User: The target is a C40 family peptidase from Arthrobacter.

Target sequence: MAAAVSYARARVGAPYFYQWGGNGPRGYDCSGLVQQAFASGGISLPRTASAQFYAAQSHVPLSQAQFGDLVFWGEGAGIWHVAIYVGNNTVVNALNPSQGILEVNLANMSGMGALNPLAARF

Starting antibody Fv, with heavy (H:) and light (L:) chains each numbered sequentially: VH: QVQLVQSGAEVKKPGASVKVSCETSGYTFTMFALSWVRQAPGHGLEWMGWIDPLDGETNYAQKLQGRVTMTTDTSTSTAYMELRSLRSDDTAVYYCARLVSPSMLLLYWGQGTLVTVSS VL: DIQMTQSPSSVSASVGDRVTITCRASQGIYLDLAWFQHKPGKAPKLLIYAASFLESGVPSRFSGSGSGTDFTLTISSLQPEDFATYYCQQLESILITFGQGTRLEIK

Co-folded model of the target and the binder:
């Protein structure tokens, strides 16, 4: 978990950027960043956000999210975004082309639509 | 509920062009990309390309490069696929399908548009 | 490009039969696979995502399994409405590829 968060944090800002379909070395989409971050900590994850949700053996209420848990937007096959929880209601993620890769408080992401009520724990 | 409603069947001669529309509803149009997929008689599904309505970015299947153009109109929440220099082997049912961007999962599909290319 | 190879190309079966269709990827795609059902005159319909999870409204007689390169769709007891062509789709690459399809026909 610490290695995964460290990897993702090292990708915040230039020269790293959001890239649809990207999983490195410089351009990432949301699930590509998570995939590579967890790989750096020895955990192999699938490429898509929905598969990442279902690859976890443990799911917890979002209110109980802990450092290194995955946070999702959408449900089932419709899950479209994933981020790594870093504590204090804050995630690190590859958000979109204009915002890039950043840490952001979940309260500032309320306009993104349906936050999944379950976090995934590995 | 997400709906994708396509334009009606078309009959074209070889060498002509066809433009198929896909009108979307039930979601924010610019949030997810759209893909076009076709099926010729006796063949499987063939991916043609996708378009991201947010910025107009496209990616086309290599065998169709130079013959296909995909566009969107955000004011009408409609995607378009134009295929030029039609040949008889372009006879197919053409589908639009909505991605769960950035995933390539084709979650919702239009009803299909039959394009027949004959002399 | 990731090539998807389905087997068999067609299968002839009776109502009530158990049917198994396979899909092999040319490289590892972990769990990033979906299955679709396609009937003439209808749009393709998502059955399975993330290799093994049923889409809402899909009957429980459908199941998916596998990971890595080898994946299986199983219909446990075939119904009349299940005669269709089935496709897998890989979700690892932005270049969308399908298996060539498996036609399930009435015996």
């Amino acid at each position: 978990m610490a290695a995964a968060v460290s990897y993702a944090r090292a990708r915040v800002g230039a020269p790293y950027f959001y890239q649809w379909g990207g999983n490195g070395p410089r351009g990432y989409d949301c699930s590509g960043l998570v995939q590579q971050a967890f790989a750096s900590g020895g955990i192999s994850l699938p490429r898509t956000a929905s598969a990442q949700f279902y690859a976890a053996q443990s799911h917890v209420p979002l209110s109980q999210a802990q450092f290194g848990d995955l946070v999702f937007w959408g449900e089932g096959a419709g899950i479209w975004h994933v981020a790594i929880y870093v504590g204090n209601n804050t995630v690190v993620n590859a958000l979109n082309p204009s915002q890039g890769i950043l840490e952001v408080n979940l309260a500032n992401m309320s306009g993104m639509g349906a936050l999944n009520p379950l976090a995934a724990r590995f | 509920q997400v709906q994708l409603v396509q334009s009606g069947a078309e009959v074209k001669k070889p060498g002509a062009s066809v433009k198929v529309s896909c009108e979307t509803s039930g979601y924010t149009f610019t949030m997810f990309a759209l893909s076009w997929v076709r099926q010729a008689p006796g063949h499987g599904l063939e991916w043609m390309g996708w378009i991201d309505p947010l910025d107009g970015e496209t990616n086309y299947a290599q065998k169709l490069q130079g013959r296909v153009t995909m566009t969107t109109d955000t004011s009408t929440s409609t995607a378009y696929m134009e295929l030029r220099s039609l040949r008889s082997d372009d006879t197919a049912v053409y589908y639009c399908a909505r991605l769960v961007s950035p995933s390539m999962l084709l979650l919702y599909w239009g009803q299909g548009t039959l394009v027949t290319v004959s002399s | 490009d990731i090539q998807m190879t389905q087997s068999p190309s067609s299968v002839s079966a009776s109502v009530g039969d158990r049917v198994t269709i396979t899909c092999r990827a040319s490289q590892g795609i972990y769990l990033d696979l979906a299955w679709f059902q396609h009937k003439p005159g209808k749009a393709p319909k998502l059955l399975i995502y993330a290799a093994s999870f049923l889409e809402s409204g899909v009957p429980s007689r459908f199941s998916g399994s596998g990971s890595g390169t080898d994946f299986t769709l199983t219909i446990s007891s075939l119904q009349p409405e299940d005669f269709a062509t089935y496709y897998c789709q890989q979700l690892e690459s932005i270049l969308i590829t399908f298996g060539q399809g498996t036609r399930l026909e009435i015996k």

All structures and binding effects here are predicted from computer models, not measured.

Weaker or stronger: the binder with H:p.Leu105Pro + L:p.Phe53Arg?

Model: Much weaker, by prediction. In the starting design, our reference, H:Leu105 rests on target Ala77 and L:Phe53 on target Tyr54. The mutant has no reliable pose, so its contacts are unknown. Proline may distort CDR-H3, or arginine may replace an aromatic ring poorly.

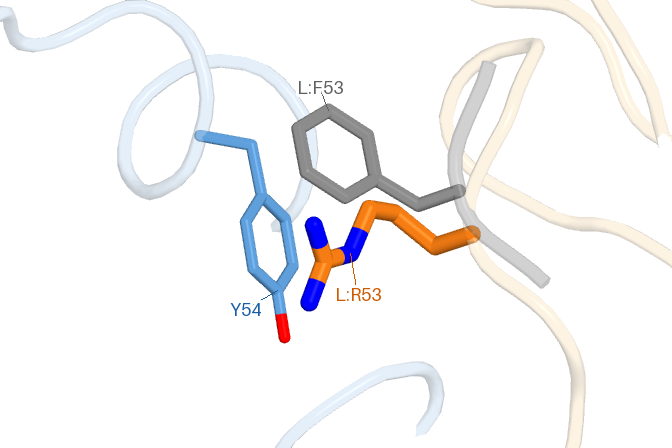
L:p.Phe53Arg beside target Tyr54, with the old side chain gray, the new one orange and target residues blue. Each close-up shows one of several predicted models, with close polar atoms joined by dashes; a bond that most other predictions lack is treated as absent in the text.

User: Is H:p.Phe32Val + H:p.Asp52Asn + L:p.Tyr30Met a gain or a loss for binding?

Model: A predicted loss. L:Met30 keeps the tyrosine's contacts with target Ser44, Leu45 and Pro46, but H:Val32 loses target Trp80 and H:Asn52 loses target Trp20. H:Met31 and H:Pro102 also stop packing against those tryptophans, so poorer coverage of their rings may be the cost.

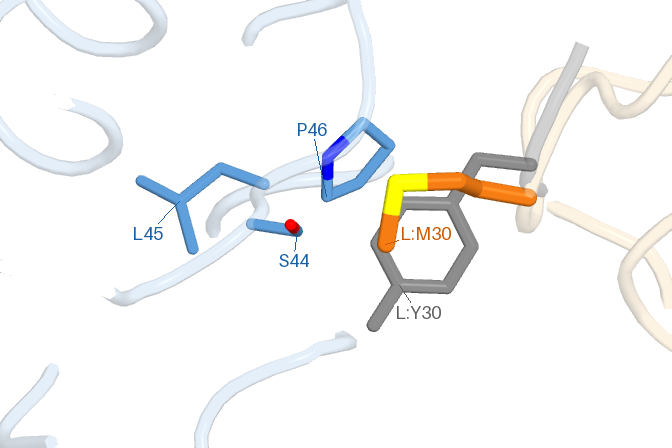
L:p.Tyr30Met with target Ser44, Leu45 and Pro46.

User: Can I order H:p.Pro102Arg + L:p.Asp32Tyr + L:p.Glu92Gln without worrying about losing binding?

Model: No, predicted binding drops sharply, and no dependable pose emerges. In the reference, H:Pro102 nestles against target Trp20, Asp29 and Cys30, L:Asp32 hydrogen-bonds to target Thr48 and the Arg47 backbone, and L:Glu92 touches that arginine. Bulkier residues may not fit, and losing two acids near an arginine could hurt.

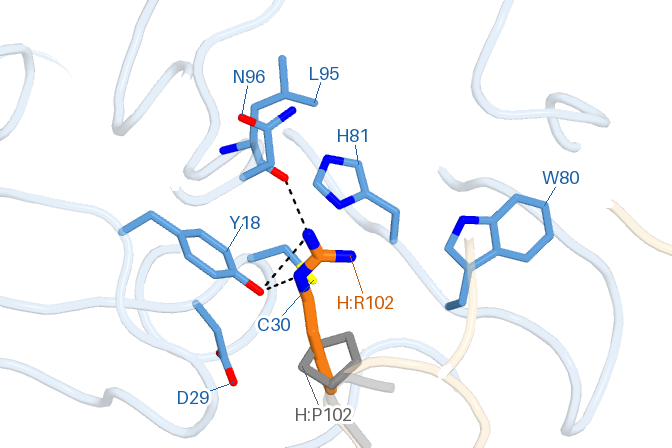
H:p.Pro102Arg among target residues including Asp29, Cys30 and Trp80.

User: Does L:p.Tyr49Asn + L:p.Glu55Leu make this binder stickier?

Model: No, far less sticky in the model, with no convincing placement. L:Tyr49, a framework residue, hydrogen-bonds to target Tyr54 and lies against it, Gly76 and Ala77. Asparagine is probably too short to do the same. L:Glu55 only grazes target Ala77, though its swap may contribute.

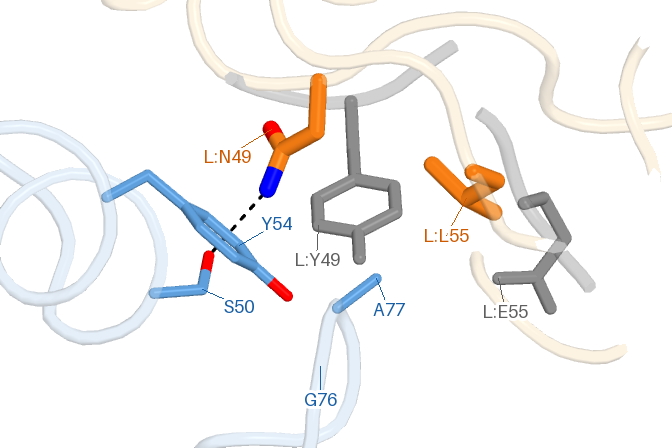
L:p.Tyr49Asn + L:p.Glu55Leu near target Tyr54, Gly76 and Ala77.

User: Weaker or stronger with H:p.Ser103Pro + H:p.Leu107Val?

Model: Much weaker, the prediction says, and the pose is uncertain. In the reference, H:Ser103 meets target Thr48 and H:Leu107 meets target Ala77. A second proline straight after H:Pro102 could strain the loop, while valine shortens its reach.

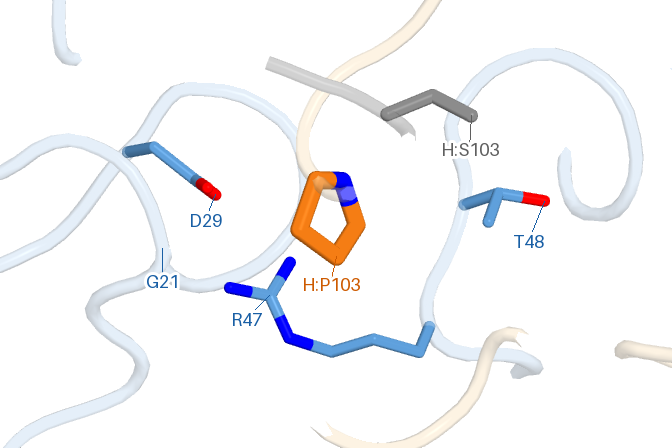
H:p.Ser103Pro with target Gly21, Asp29, Arg47 and Thr48.

User: Gain or loss for H:p.Ser101Pro + H:p.Leu107Gly?

Model: A large predicted loss, again without a trustworthy pose. H:Ser101 normally lies against target Trp20. Proline removes its hydroxyl and backbone NH, while glycine removes the side chain touching target Ala77. Either could unsettle CDR-H3.

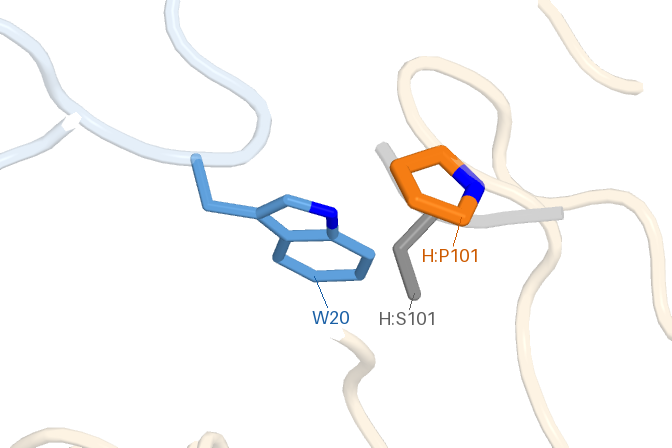
H:p.Ser101Pro beside target Trp20.

User: Can I order H:p.Asp52Tyr + H:p.Leu54Pro + L:p.Phe53Tyr without losing binding?

Model: Yes, binding is predicted to improve, and this mutant becomes the reference. Where H:Asp52 touched only target Trp20, tyrosine spans Tyr18, Trp20 and Pro97, a ring-rich patch that plausibly suits an aromatic partner. H:Pro54 brushes target Pro97, and L:Tyr53 stays on target Tyr54. H:Phe32 also gains target Trp20, which loses its H:Met104 packing and its hydrogen bond to H:Pro102. No swap can take sole credit.

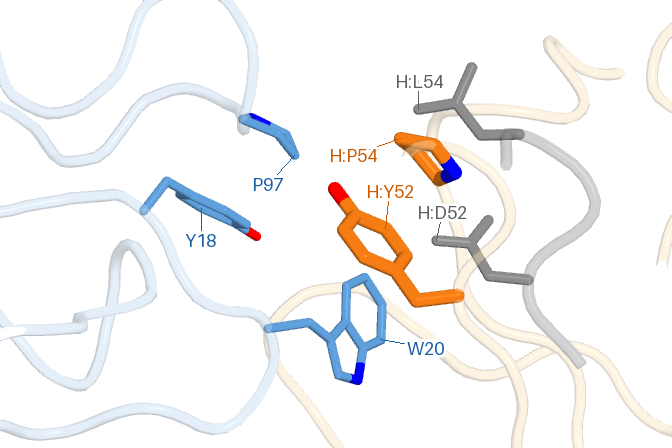
H:p.Asp52Tyr + H:p.Leu54Pro with target Tyr18, Trp20 and Pro97.

User: Does H:p.Val100Thr + L:p.Glu92Lys make it stickier?

Model: Yes, stickier by prediction, so both swaps join the reference. H:Thr100 keeps target Gly78 but gives up Trp80, and L:Lys92 only skims target Arg47, as the glutamate did. These contacts don't explain the gain.

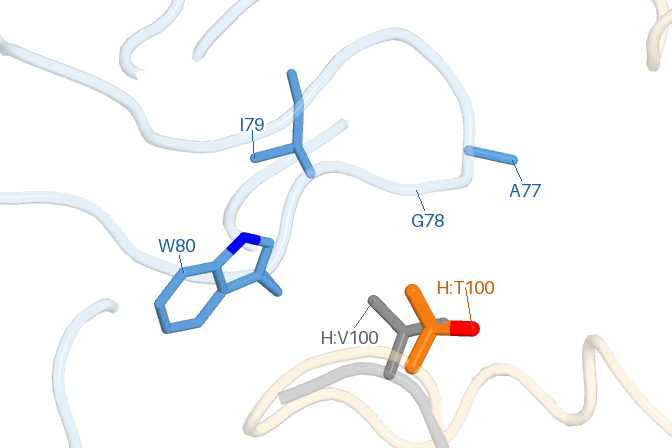
H:p.Val100Thr with target Ala77, Gly78, Ile79 and Trp80.

User: Weaker or stronger with H:p.Leu99Tyr + H:p.Met104Arg + L:p.Leu31His?

Model: Predicted to be much weaker. H:Tyr99 still contacts target Trp20, and L:His31 remains peripheral. Unlike the loosely engaged methionine, H:Arg104 hydrogen-bonds to the backbone of target Gly21, but it also presses against target Arg47. Repulsion between those positive charges may outweigh the new bond. H:Phe32 loses target Trp20 too.

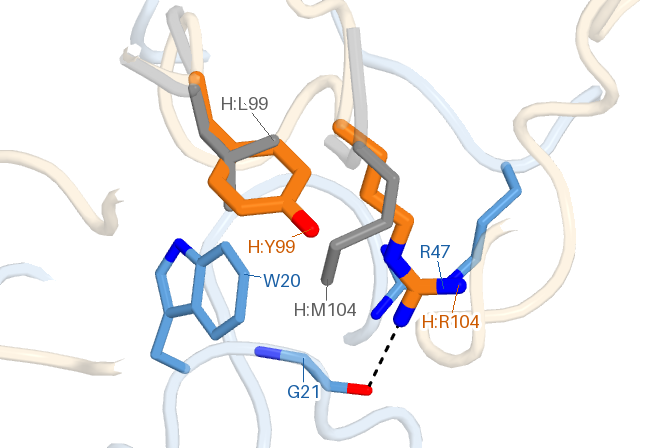
H:p.Met104Arg + H:p.Leu99Tyr with target Trp20, Gly21 and Arg47.

User: Is H:p.Tyr52Phe + L:p.Asp32Glu + L:p.Ala50Ser a gain or a loss?

Model: A heavy predicted loss, with no settled pose, although each swap is conservative. H:Tyr52 loses its hydroxyl, and L:Ala50 turns polar where it touches target Ala51. Glutamate keeps the charge of L:Asp32 but may be too long for its hydrogen bonds to target Arg47 and Thr48. The three effects can't be separated.

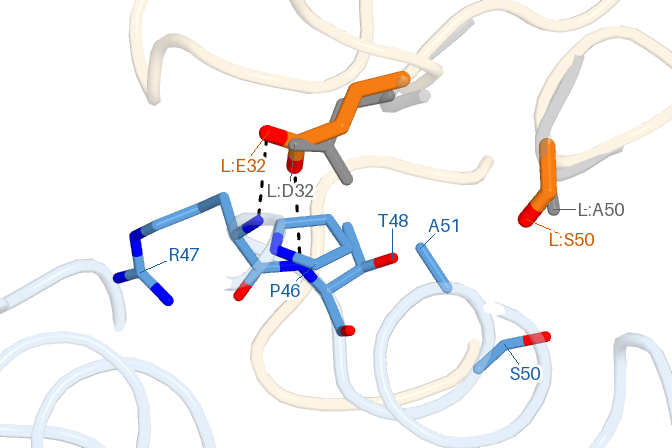
L:p.Asp32Glu + L:p.Ala50Ser near target Arg47, Thr48 and Ala51.

User: Can I order H:p.Tyr52Glu + H:p.Pro102Ile and expect to keep binding?

Model: No, modelled binding falls steeply, and the placement is unreliable. Glutamate removes the ring spanning target Tyr18, Trp20 and Pro97. H:Pro102 sits by target Asp29 and Cys30, its backbone now hydrogen-bonded to target Ser31, and branched isoleucine may crowd that spot.

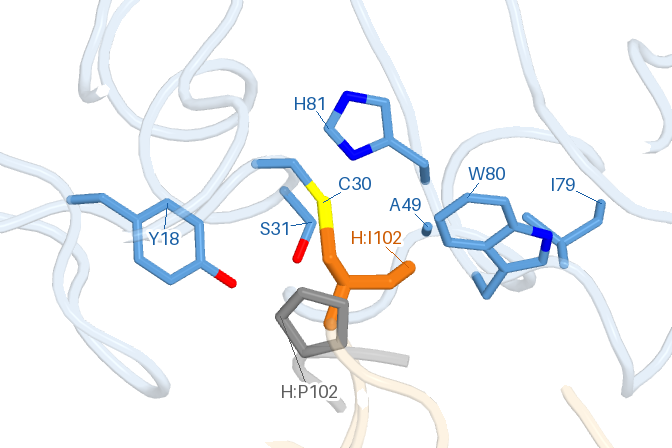
H:p.Pro102Ile among target residues including Cys30, Ser31 and His81.

User: Is it stickier with H:p.Tyr52Gln + L:p.Tyr53Phe + L:p.Lys92Glu?

Model: No, less sticky in the prediction. H:Gln52 keeps target Trp20 but loses Tyr18 and Pro97, and H:Phe32 slips off that tryptophan. The light-chain swaps restore starting residues, which contact target Tyr54 and Arg47. CDR-H3 regains some contacts with both target tryptophans, apparently too little to compensate.

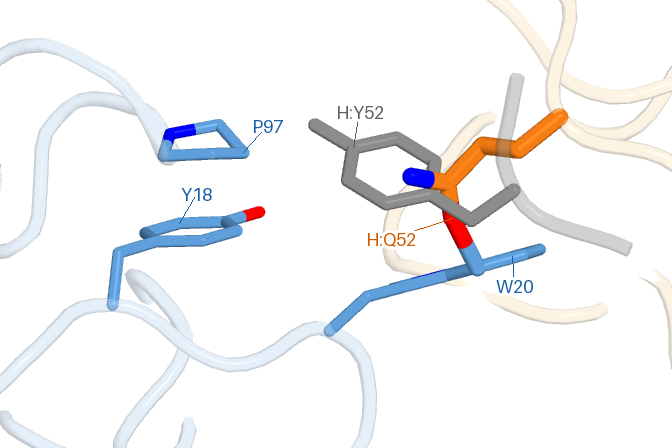
H:p.Tyr52Gln with target Tyr18, Trp20 and Pro97.

User: Weaker or stronger with H:p.Phe32Tyr + H:p.Leu105Ala?

Model: Much weaker, as modelled. H:Phe32 touches both target Trp20 and Trp80, whereas tyrosine keeps only Trp80, perhaps because its hydroxyl fits poorly. H:Ala105 falls short of target Ala77, and H:Ser103 loses target Thr48. Thinner packing at several sites could explain the drop.

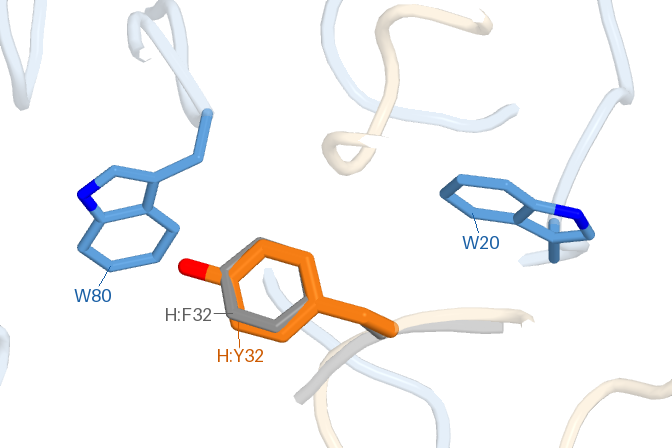
H:p.Phe32Tyr with target Trp20 and Trp80.

User: Gain or loss for H:p.Tyr52Ser + H:p.Leu107Tyr?

Model: A large predicted loss. H:Tyr107 still covers target Ala77, and H:Thr100 picks up target Trp80. But little H:Ser52 loses target Tyr18 and Pro97 and scarcely reaches Trp20, which H:Phe32 also leaves. The missing ring is the likelier cause.

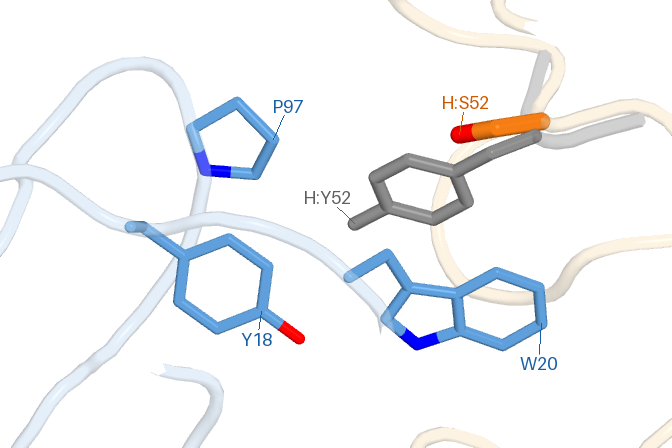
H:p.Tyr52Ser with target Tyr18, Trp20 and Pro97.

User: Can I order L:p.Tyr30Gln + L:p.Leu95Pro without losing binding?

Model: Yes, predicted binding improves, making this the reference. L:Gln30 keeps the packing on target Leu45 and Pro46, and adds a hydrogen bond to the Leu45 backbone, a natural job for an amide. Neither residue at L:95 holds a steady target contact, though proline might reshape CDR-L3. H:Trp50 takes over target Gly21 from L:Ile94, L:Leu31 settles on target Ala55, and H:Thr100 leaves target Gly78.

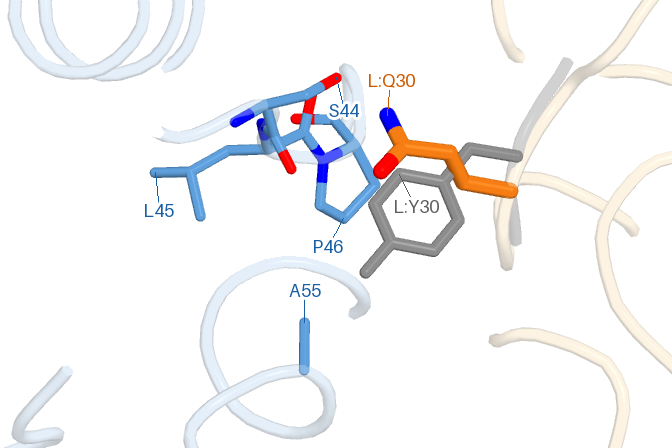
L:p.Tyr30Gln with target Ser44, Leu45, Pro46 and Ala55.

User: Which design is best overall?

Model: That last mutant, with a confidently modelled interface and predicted binding far better than at the start. It carries H:p.Asp52Tyr + H:p.Leu54Pro + H:p.Val100Thr + L:p.Tyr30Gln + L:p.Phe53Tyr + L:p.Glu92Lys + L:p.Leu95Pro.

Its sequence is: VH: QVQLVQSGAEVKKPGASVKVSCETSGYTFTMFALSWVRQAPGHGLEWMGWIYPPDGETNYAQKLQGRVTMTTDTSTSTAYMELRSLRSDDTAVYYCARLTSPSMLLLYWGQGTLVTVSS VL: DIQMTQSPSSVSASVGDRVTITCRASQGIQLDLAWFQHKPGKAPKLLIYAASYLESGVPSRFSGSGSGTDFTLTISSLQPEDFATYYCQQLKSIPITFGQGTRLEIK

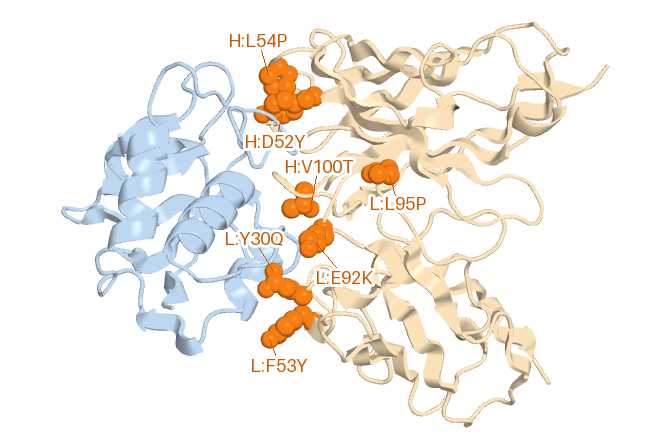
The whole final complex, target pale blue and binder pale orange, with side chains that differ from the start as orange spheres.

User: What does this target want from a binder?

Model: The swaps all come in groups, so single-position advice is inference. The predictions favor aromatic cover around target Trp20: H:Tyr52 extending to target Tyr18 and Pro97, H:Trp50 alongside, and H:Phe32 bridging to target Trp80. In CDR-H3, they favor compact H:Pro102 between small serines, with H:Leu105 and H:Leu107 reaching target Ala77.

On the light chain, they favor short, acidic L:Asp32 at target Arg47 and Thr48, an amide at L:30 for the target Leu45 backbone, and rings at L:49 and L:53 against target Tyr54.

They argue against new prolines in CDR-H3, trimming its leucines, replacing H:Tyr52, enlarging L:Asp32, and pressing a positive charge against target Arg47 from H:104, although lysine is tolerated at the more peripheral L:92.